The target is a lipoyl-binding domain-containing protein from Chloroflexota.

Target sequence: MRGKQYQITVEDEREKRLRAAAGGGVAEGGEFNLKAPMPGLVVAIPVSEGQEIKKGQVLIILESMKMQNELKSPKDGIAERIRVKAGESVEQKQALLSVK

Starting minibinder: MTLEELKKEFKEFMKKYGKDYGKMSFYMYEKMEEFAKDNFPDAAEDIIESFEMMLQYAGYFPEQFEKMADSFLAYLEERLNQ

Predicted structure:
Amino acid sequence: MRGKQYQITVEDEREKRLRAAAGGGVAEGGEFNLKAPMPGLVVAIPVSEGQEIKKGQVLIILESMKMQNELKSPKDGIAERIRVKAGESVEQKQALLSVK
Amino acid sequence: MTLEELKKEFKEFMKKYGKDYGKMSFYMYEKMEEFAKDNFPDAAEDIIESFEMMLQYAGYFPEQFEKMADSFLAYLEERLNQ
Repeated sequence: MRGKQYQITVEDEREKRLRAAAGGGVAEGGEFNLKAPMPGLVVAIPVSEGQEIKKGQVLIILESMKMQNELKSPKDGIAERIRVKAGESVEQKQALLSVK
Repeated sequence: MTLEELKKEFKEFMKKYGKDYGKMSFYMYEKMEEFAKDNFPDAAEDIIESFEMMLQYAGYFPEQFEKMADSFLAYLEERLNQ
């Protein structure tokens, strides 16, 4: 009869979704697709197509608003489908490369 | 909500919830959603989605979060000054 608490799920569901997005479903389950989180200039791509990648390895250096951000791989894998070059401007959400 | 208020809320969330990235990012997402809808009604969904992508990435490297968030906020500041 008592057995279950009334679940307050709205905030729990939102928090759980963000933890999943932040914590690992994509990186563990498969391919990591790196996309630009904001517009910027590609300063460097210190990896090559087909290169073996370790977790934490810098994939792209993106300059946005004069701040350089090192975009690192969240998983081990192989760099593939590098779609941009150093010196290229990119838009937010633009696909940059994958780590399979 | 103003950009200064958003920045202040982000600092408070980092202080209060910095040991729990999931909870910290959840509250920041809520505030970004509010801010984007208030200030960029035609682009809010795009901005919110991009911020969520940044939060997802930074969850793998939490030590980079503050710098990446600063970059994102500077980008939004530039858009406001358009």

Every structure and binding outcome here is a computed prediction, and none has been measured.

## F72N

Which is predicted to bind more tightly, the F72N variant or the starting design? The starting design, which remains the current lead. In the binder's helix 4, F72 rests against target M38. With asparagine there, the binder has no reliable modelled placement, probably because a small polar amide cannot replace a ring covering a greasy methionine.

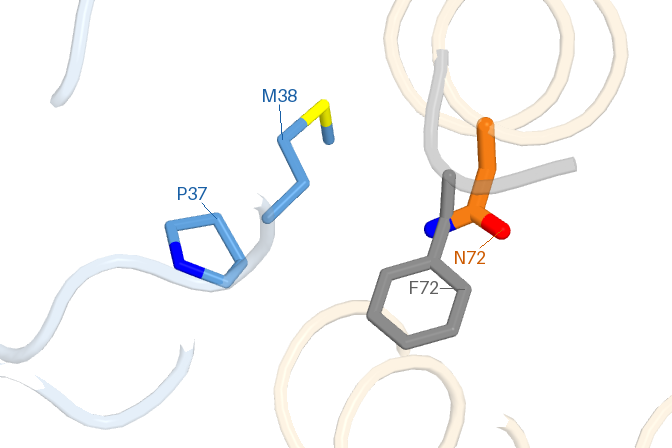
F72N beside target P37 and M38, with the old side chain in gray, the new one in orange and target residues in blue. Each close-up shows one of several predicted models, with close polar atoms joined by dashes; the description keeps to bonds found in a majority of the models.

## D46L and F72M

Do D46L and F72M leave predicted binding unchanged? No, it goes down. In helix 3, binder D46 trades its salt bridge with target K93 for a leucine contact with target Q92. Binder M72 still reaches target M38, but binder M54 leaves target P37. The lost charge, the lost ring or both could be responsible.

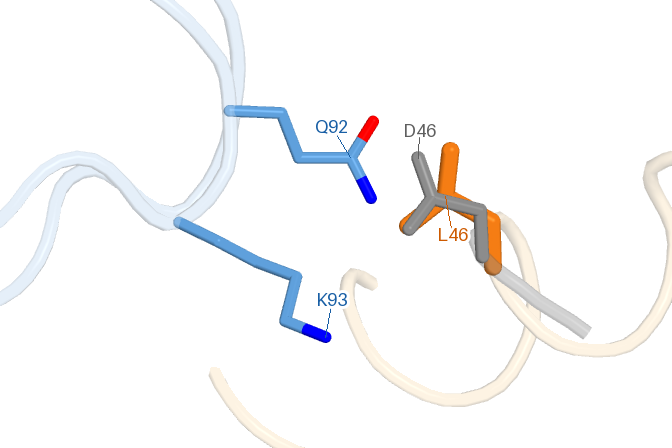
D46L beside target Q92 and K93.

## Y57D

Would the Y57D variant bind more weakly than the current lead, or more strongly? More weakly, by prediction. Binder Y57, in helix 3, lies against target L71 and hydrogen-bonds to the backbone of target E70 and K72. Aspartate yields no dependable binding arrangement, suggesting that a short, charged side chain suits this partly nonpolar site poorly.

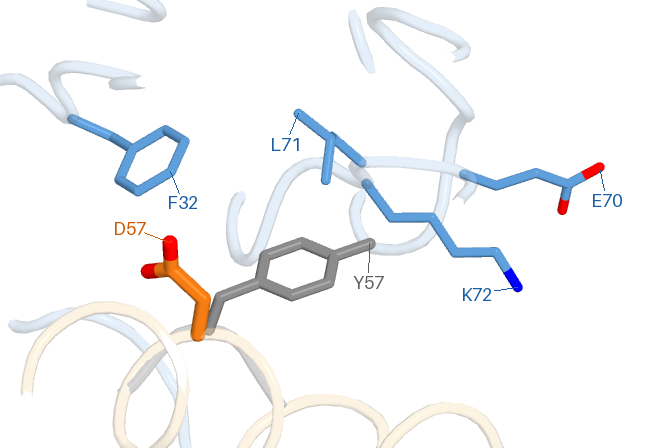
Y57D with target F32, E70, L71 and K72.

## Y29W

Could Y29W cost the binder some of its grip? No, the predicted grip stays about as before. In helix 2, tryptophan keeps the tyrosine's contact with target L18 and also reaches target R14. The extra surface seems to add little, and the change is not kept.

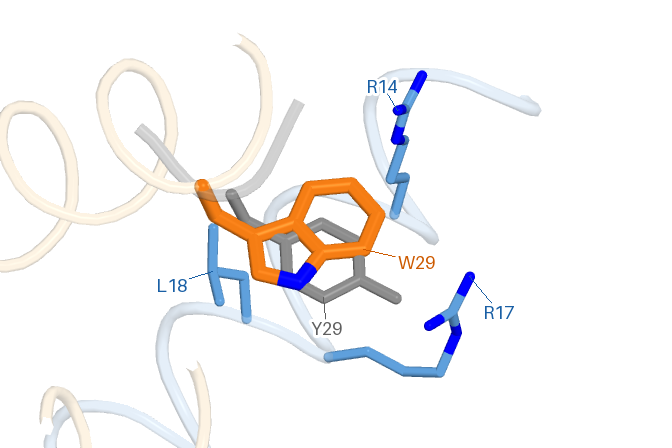
Y29W near target R14, R17 and L18.

## F26M and Y75W

Do F26M and Y75W make the binder stick better? Yes, predicted binding improves, and this design becomes the current lead. In helix 2, binder F26 touches target E11, R14 and E15, while methionine retains only E15. In helix 4, binder W75 keeps the tyrosine's contacts with target M38 and P39, and leans on target Q92 where there was a hydrogen bond. The broader ring may cover this patch better, but neither change is tested alone.

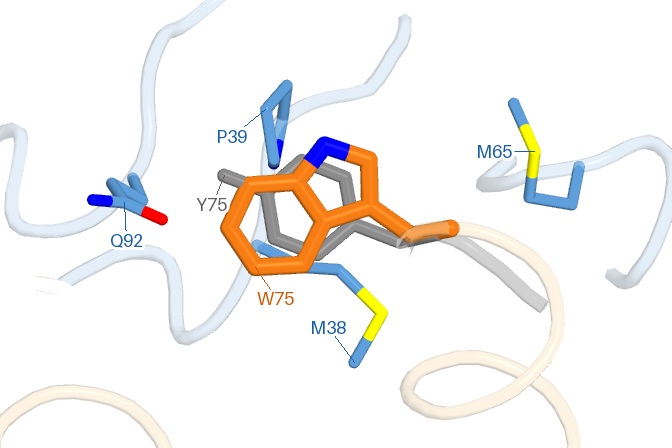
Y75W among target M38, P39, M65 and Q92.

## M68G

Which holds the target more tightly, the M68G variant or the current lead? The prediction favors the current lead. Binder M68, in helix 4, brushes target P37, M38, N69 and L71; glycine only grazes M38 and N69. Binder Y57 also loses its hydrogen bonds to the target backbone. Removing the side chain may leave a gap and make the helix less stable.

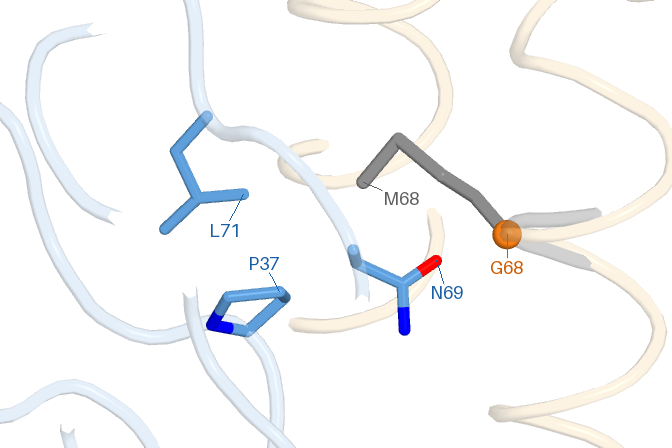
M68G with target P37, N69 and L71.

## A74V

Would A74V weaken binding or strengthen it? It is predicted to weaken it, so alanine stays. Binder A74, in helix 4, meets target M65, and valine adds target M67. That gain does not explain the outcome, though valine's branched side chain generally suits a helix less well.

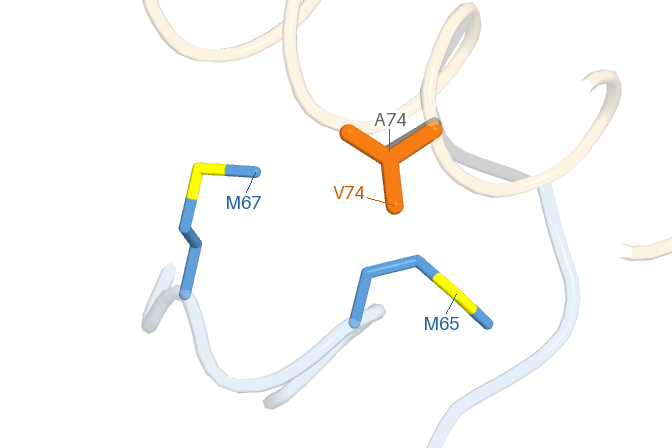
A74V beside target M65 and M67.

## Y60H

Could Y60H loosen the binder's hold? No, the modelled hold tightens, and the change joins the current lead. In a binder loop, Y60 lies against target G24, G25, V26 and P74 and hydrogen-bonds to the V26 backbone. Histidine instead nestles against target A22 and G23, bonding to their backbone.

Elsewhere, binder S50 gains hydrogen bonds to target Q92 and the P37 backbone, while binder Y57 loses its bonds to target E70 and K72, and binder D20 its salt bridge with target R19. The smaller ring may let the whole binder settle more favorably.

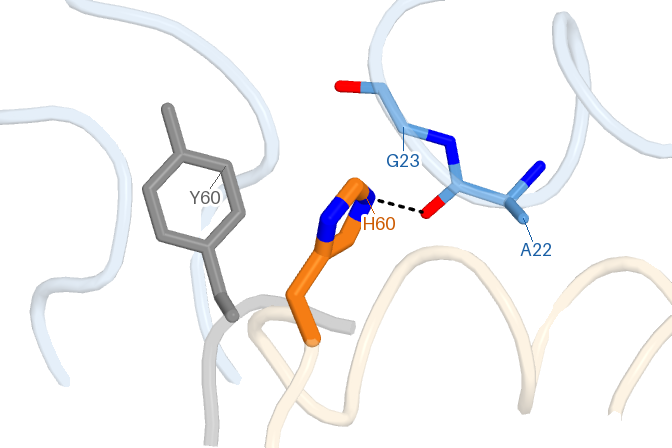
Y60H with target A22 and G23, the old binder overlaid on the new pose.

## T2S

Does T2S leave binding as it is? No, predicted binding drops, and the change is discarded. Neither residue at this loop position near the binder's start touches the target consistently. Binder H60 loses its hydrogen bond to target G23 while other contacts form, so the contacts offer no clear explanation.

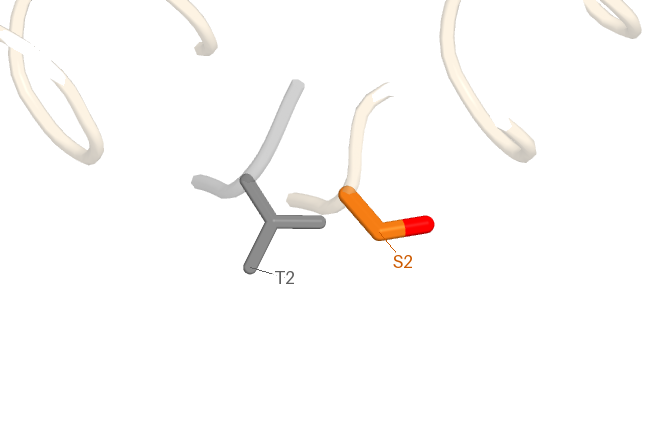
T2S, with no target residue close enough to draw.

## Q56Y

Would the Q56Y variant be a weaker or stronger binder than the current lead? Far weaker, by prediction. Binder Q56, in helix 3, touches target A21, whereas tyrosine reaches target L18, R19, A22 and P74. Meanwhile, binder S50 and M54 both lose target P37. The bulky ring may win its contacts by levering the helix off a more valuable site.

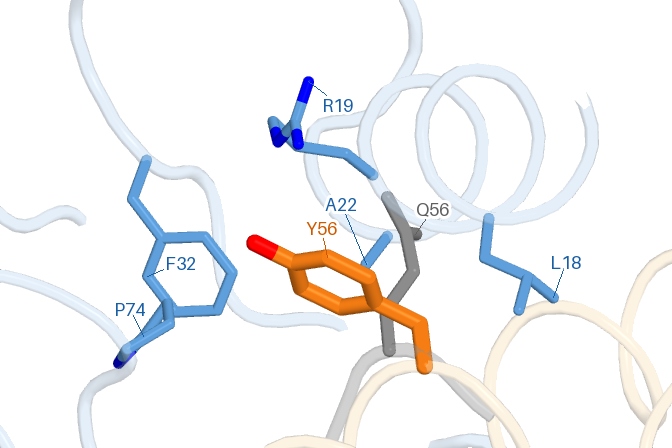
Q56Y with target L18, R19, A22, F32 and P74, the old binder overlaid on the new pose.

## E30R and E33Y

Do E30R and E33Y help the binder stick? No, computed binding worsens, and neither is kept. Both sit in helix 2. Binder E30 forms a salt bridge with target R14, while arginine merely skims target E11. Binder position 33 has no lasting contact either way. Reversing the charge is a plausible cost, but the two effects cannot be separated.

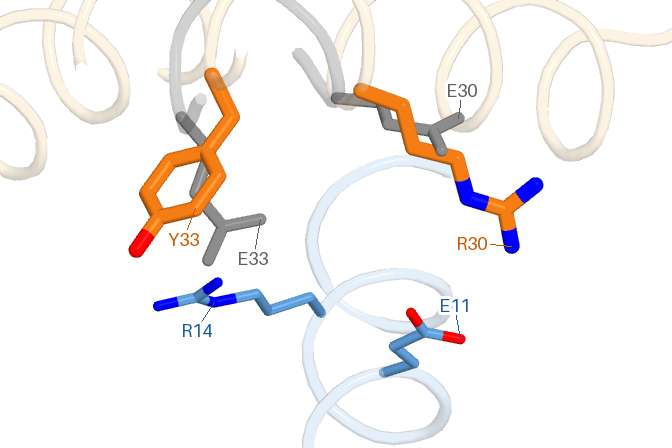
E30R and E33Y with target E11 and R14.

## F65L

Which binds more tightly, the F65L variant or the current lead? Neither; their predictions look equivalent, so the current lead stands. Neither side chain at this helix 4 position steadily engages the target. Shifts elsewhere may balance out: binder E78 gains target M65, for example, while binder E30 loses its salt bridge.

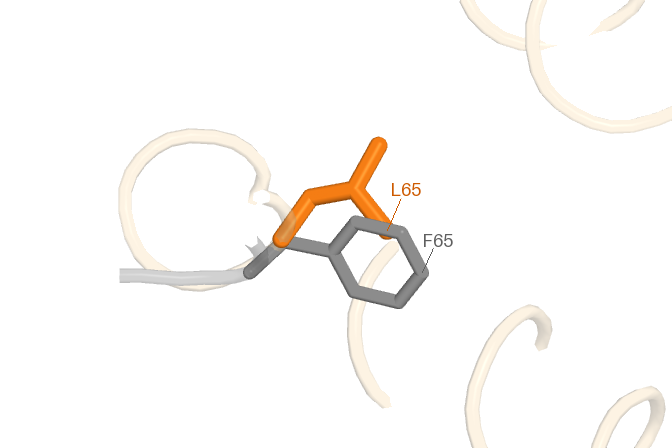
F65L, with no target residue near enough to show.

## L55T

Is binding unchanged by L55T? No, predicted binding goes up, making this design the current lead. Binder L55, in helix 3, rests on target A22, while threonine has no steady partner. Binder D46 gains a backbone hydrogen bond to target Q92, and binder E78 meets target M65. Shedding bulk here may help other parts of the interface fit.

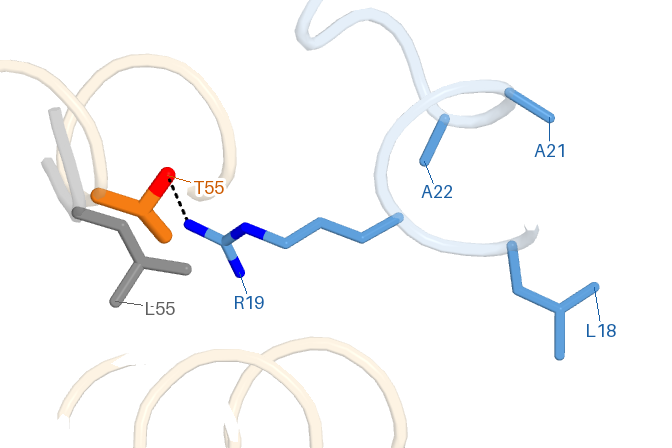
L55T near target L18, R19, A21 and A22.

## F72R

Would F72R make binding weaker or stronger? Much weaker, the prediction says. The phenylalanine in binder helix 4 sits against target M38, and with arginine no trustworthy placement emerges. As with asparagine, the likely problem is a water-loving group at a hydrophobic contact.

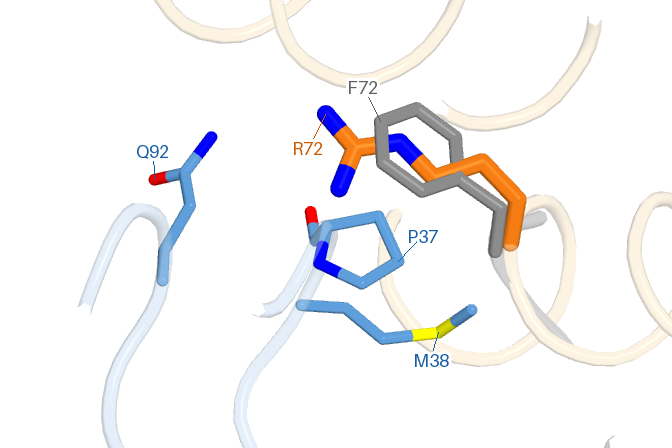
F72R with target P37, M38 and Q92, the variant overlaid on the earlier design's pose.

## Y57F and G59D

Could Y57F and G59D cost some grip? Yes, the predicted grip loosens sharply. In the current lead, binder Y57 contacts target F32, L34, K35, P37 and L71 and hydrogen-bonds to the K35 and K72 backbone. Phenylalanine keeps only F32. In the following binder loop, aspartate loses glycine's faint contact with target K72. The missing hydroxyl may matter, but so may the loop's lost flexibility.

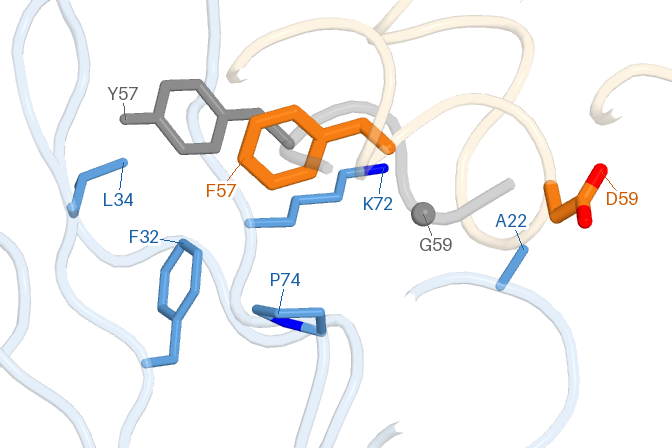
Y57F and G59D with target A22, F32, L34, K72 and P74, the old binder overlaid on the new pose.

## Y27K and T55L

Do Y27K and T55L improve the binder's hold? No, predicted binding is far worse. Binder position 27, in helix 2, makes no stable contact before or after. The restored leucine in helix 3 just grazes target L18, and binder Y57 loses target L34 and K35. Undoing L55T probably contributes, though the lysine's share is unknown.

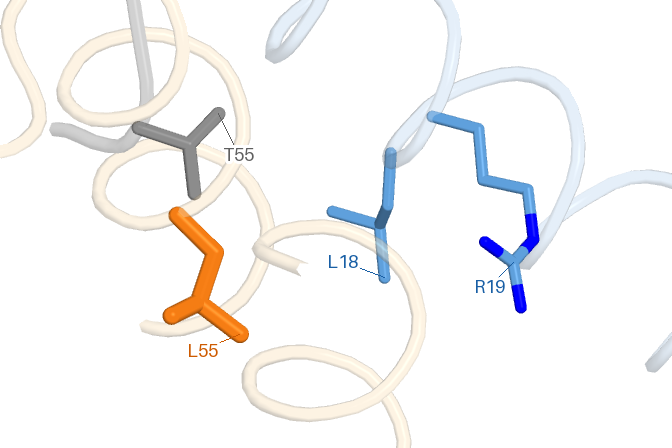
T55L beside target L18 and R19.

## Q56N and A58R

Which binds more tightly, the design with Q56N and A58R or the current lead? The current lead, by a wide predicted margin. Shortening binder Q56 in helix 3 removes its contact with target V26. In the adjoining loop, A58R swaps a light touch on target K72 for one on target A22. Either change might unsettle the binder's Y57 between them, which no longer rests against target K35.

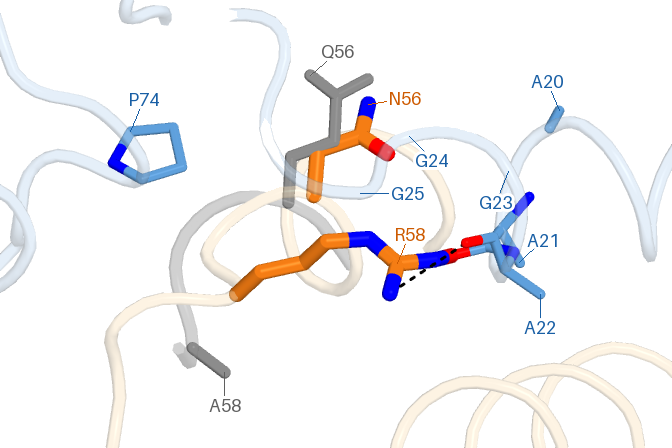
Q56N and A58R with target A20 through G25 and P74.

## D70S and F72L

Do D70S and F72L leave binding unchanged? No, predicted binding falls steeply. In helix 4, binder position 70 only brushes target M67 either way, while L72 scarcely reaches target M38, the phenylalanine's partner. The binder shifts, and its Y57 loses contacts with target K35 and K72. Leucine may be too small here, although D70S could also contribute.

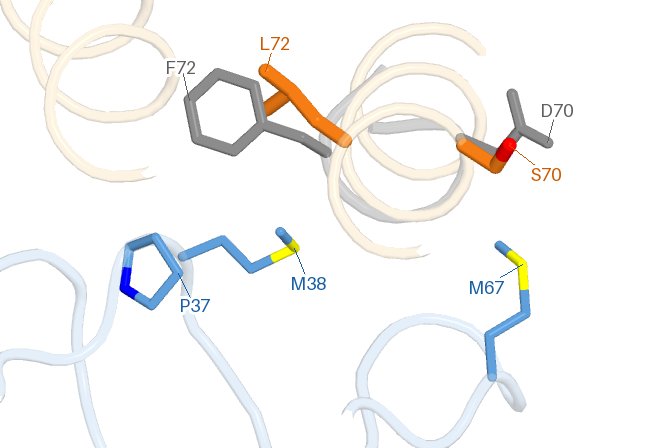
F72L and D70S with target P37, M38 and M67.

## The final design

The best design overall carries F26M, L55T, Y60H and Y75W. It is predicted to bind far better than the starting design, with a confidently modelled interface.

Final sequence: MTLEELKKEFKEFMKKYGKDYGKMSMYMYEKMEEFAKDNFPDAAEDIIESFEMMTQYAGHFPEQFEKMADSFLAWLEERLNQ

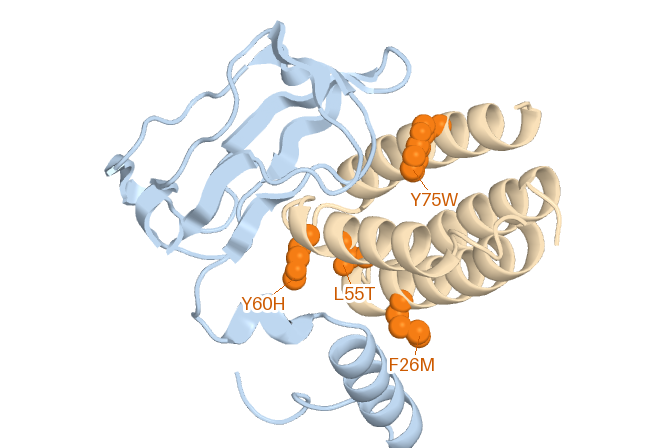
The final complex, with the target in pale blue, the binder in pale orange and side chains that differ from the start as orange spheres.

## What this target wants

The predictions favor aromatic anchors on binder helices 3 and 4: tyrosine at 57 against target F32, L34, K35, P37 and L71, phenylalanine at 72 against target M38, and a broad ring at 75 over target M38 and P39. Binder M68 supports these beside target N69 and L71. Polar contacts complete the modelled interface, with binder D46 and E49 pairing with target K93, and binder S50 bonding to target P37 and Q92.

Nearby, the predictions prefer modest side chains on the binder: threonine at 55, histidine at 60, alanine at 74 and glutamine over tyrosine at 56. They disfavor polar or charged replacements for F72, aspartate at 57 and glycine at 68. Extra contacts alone do not ensure better predicted binding, especially when they come at the expense of those around target K35, P37 and M38.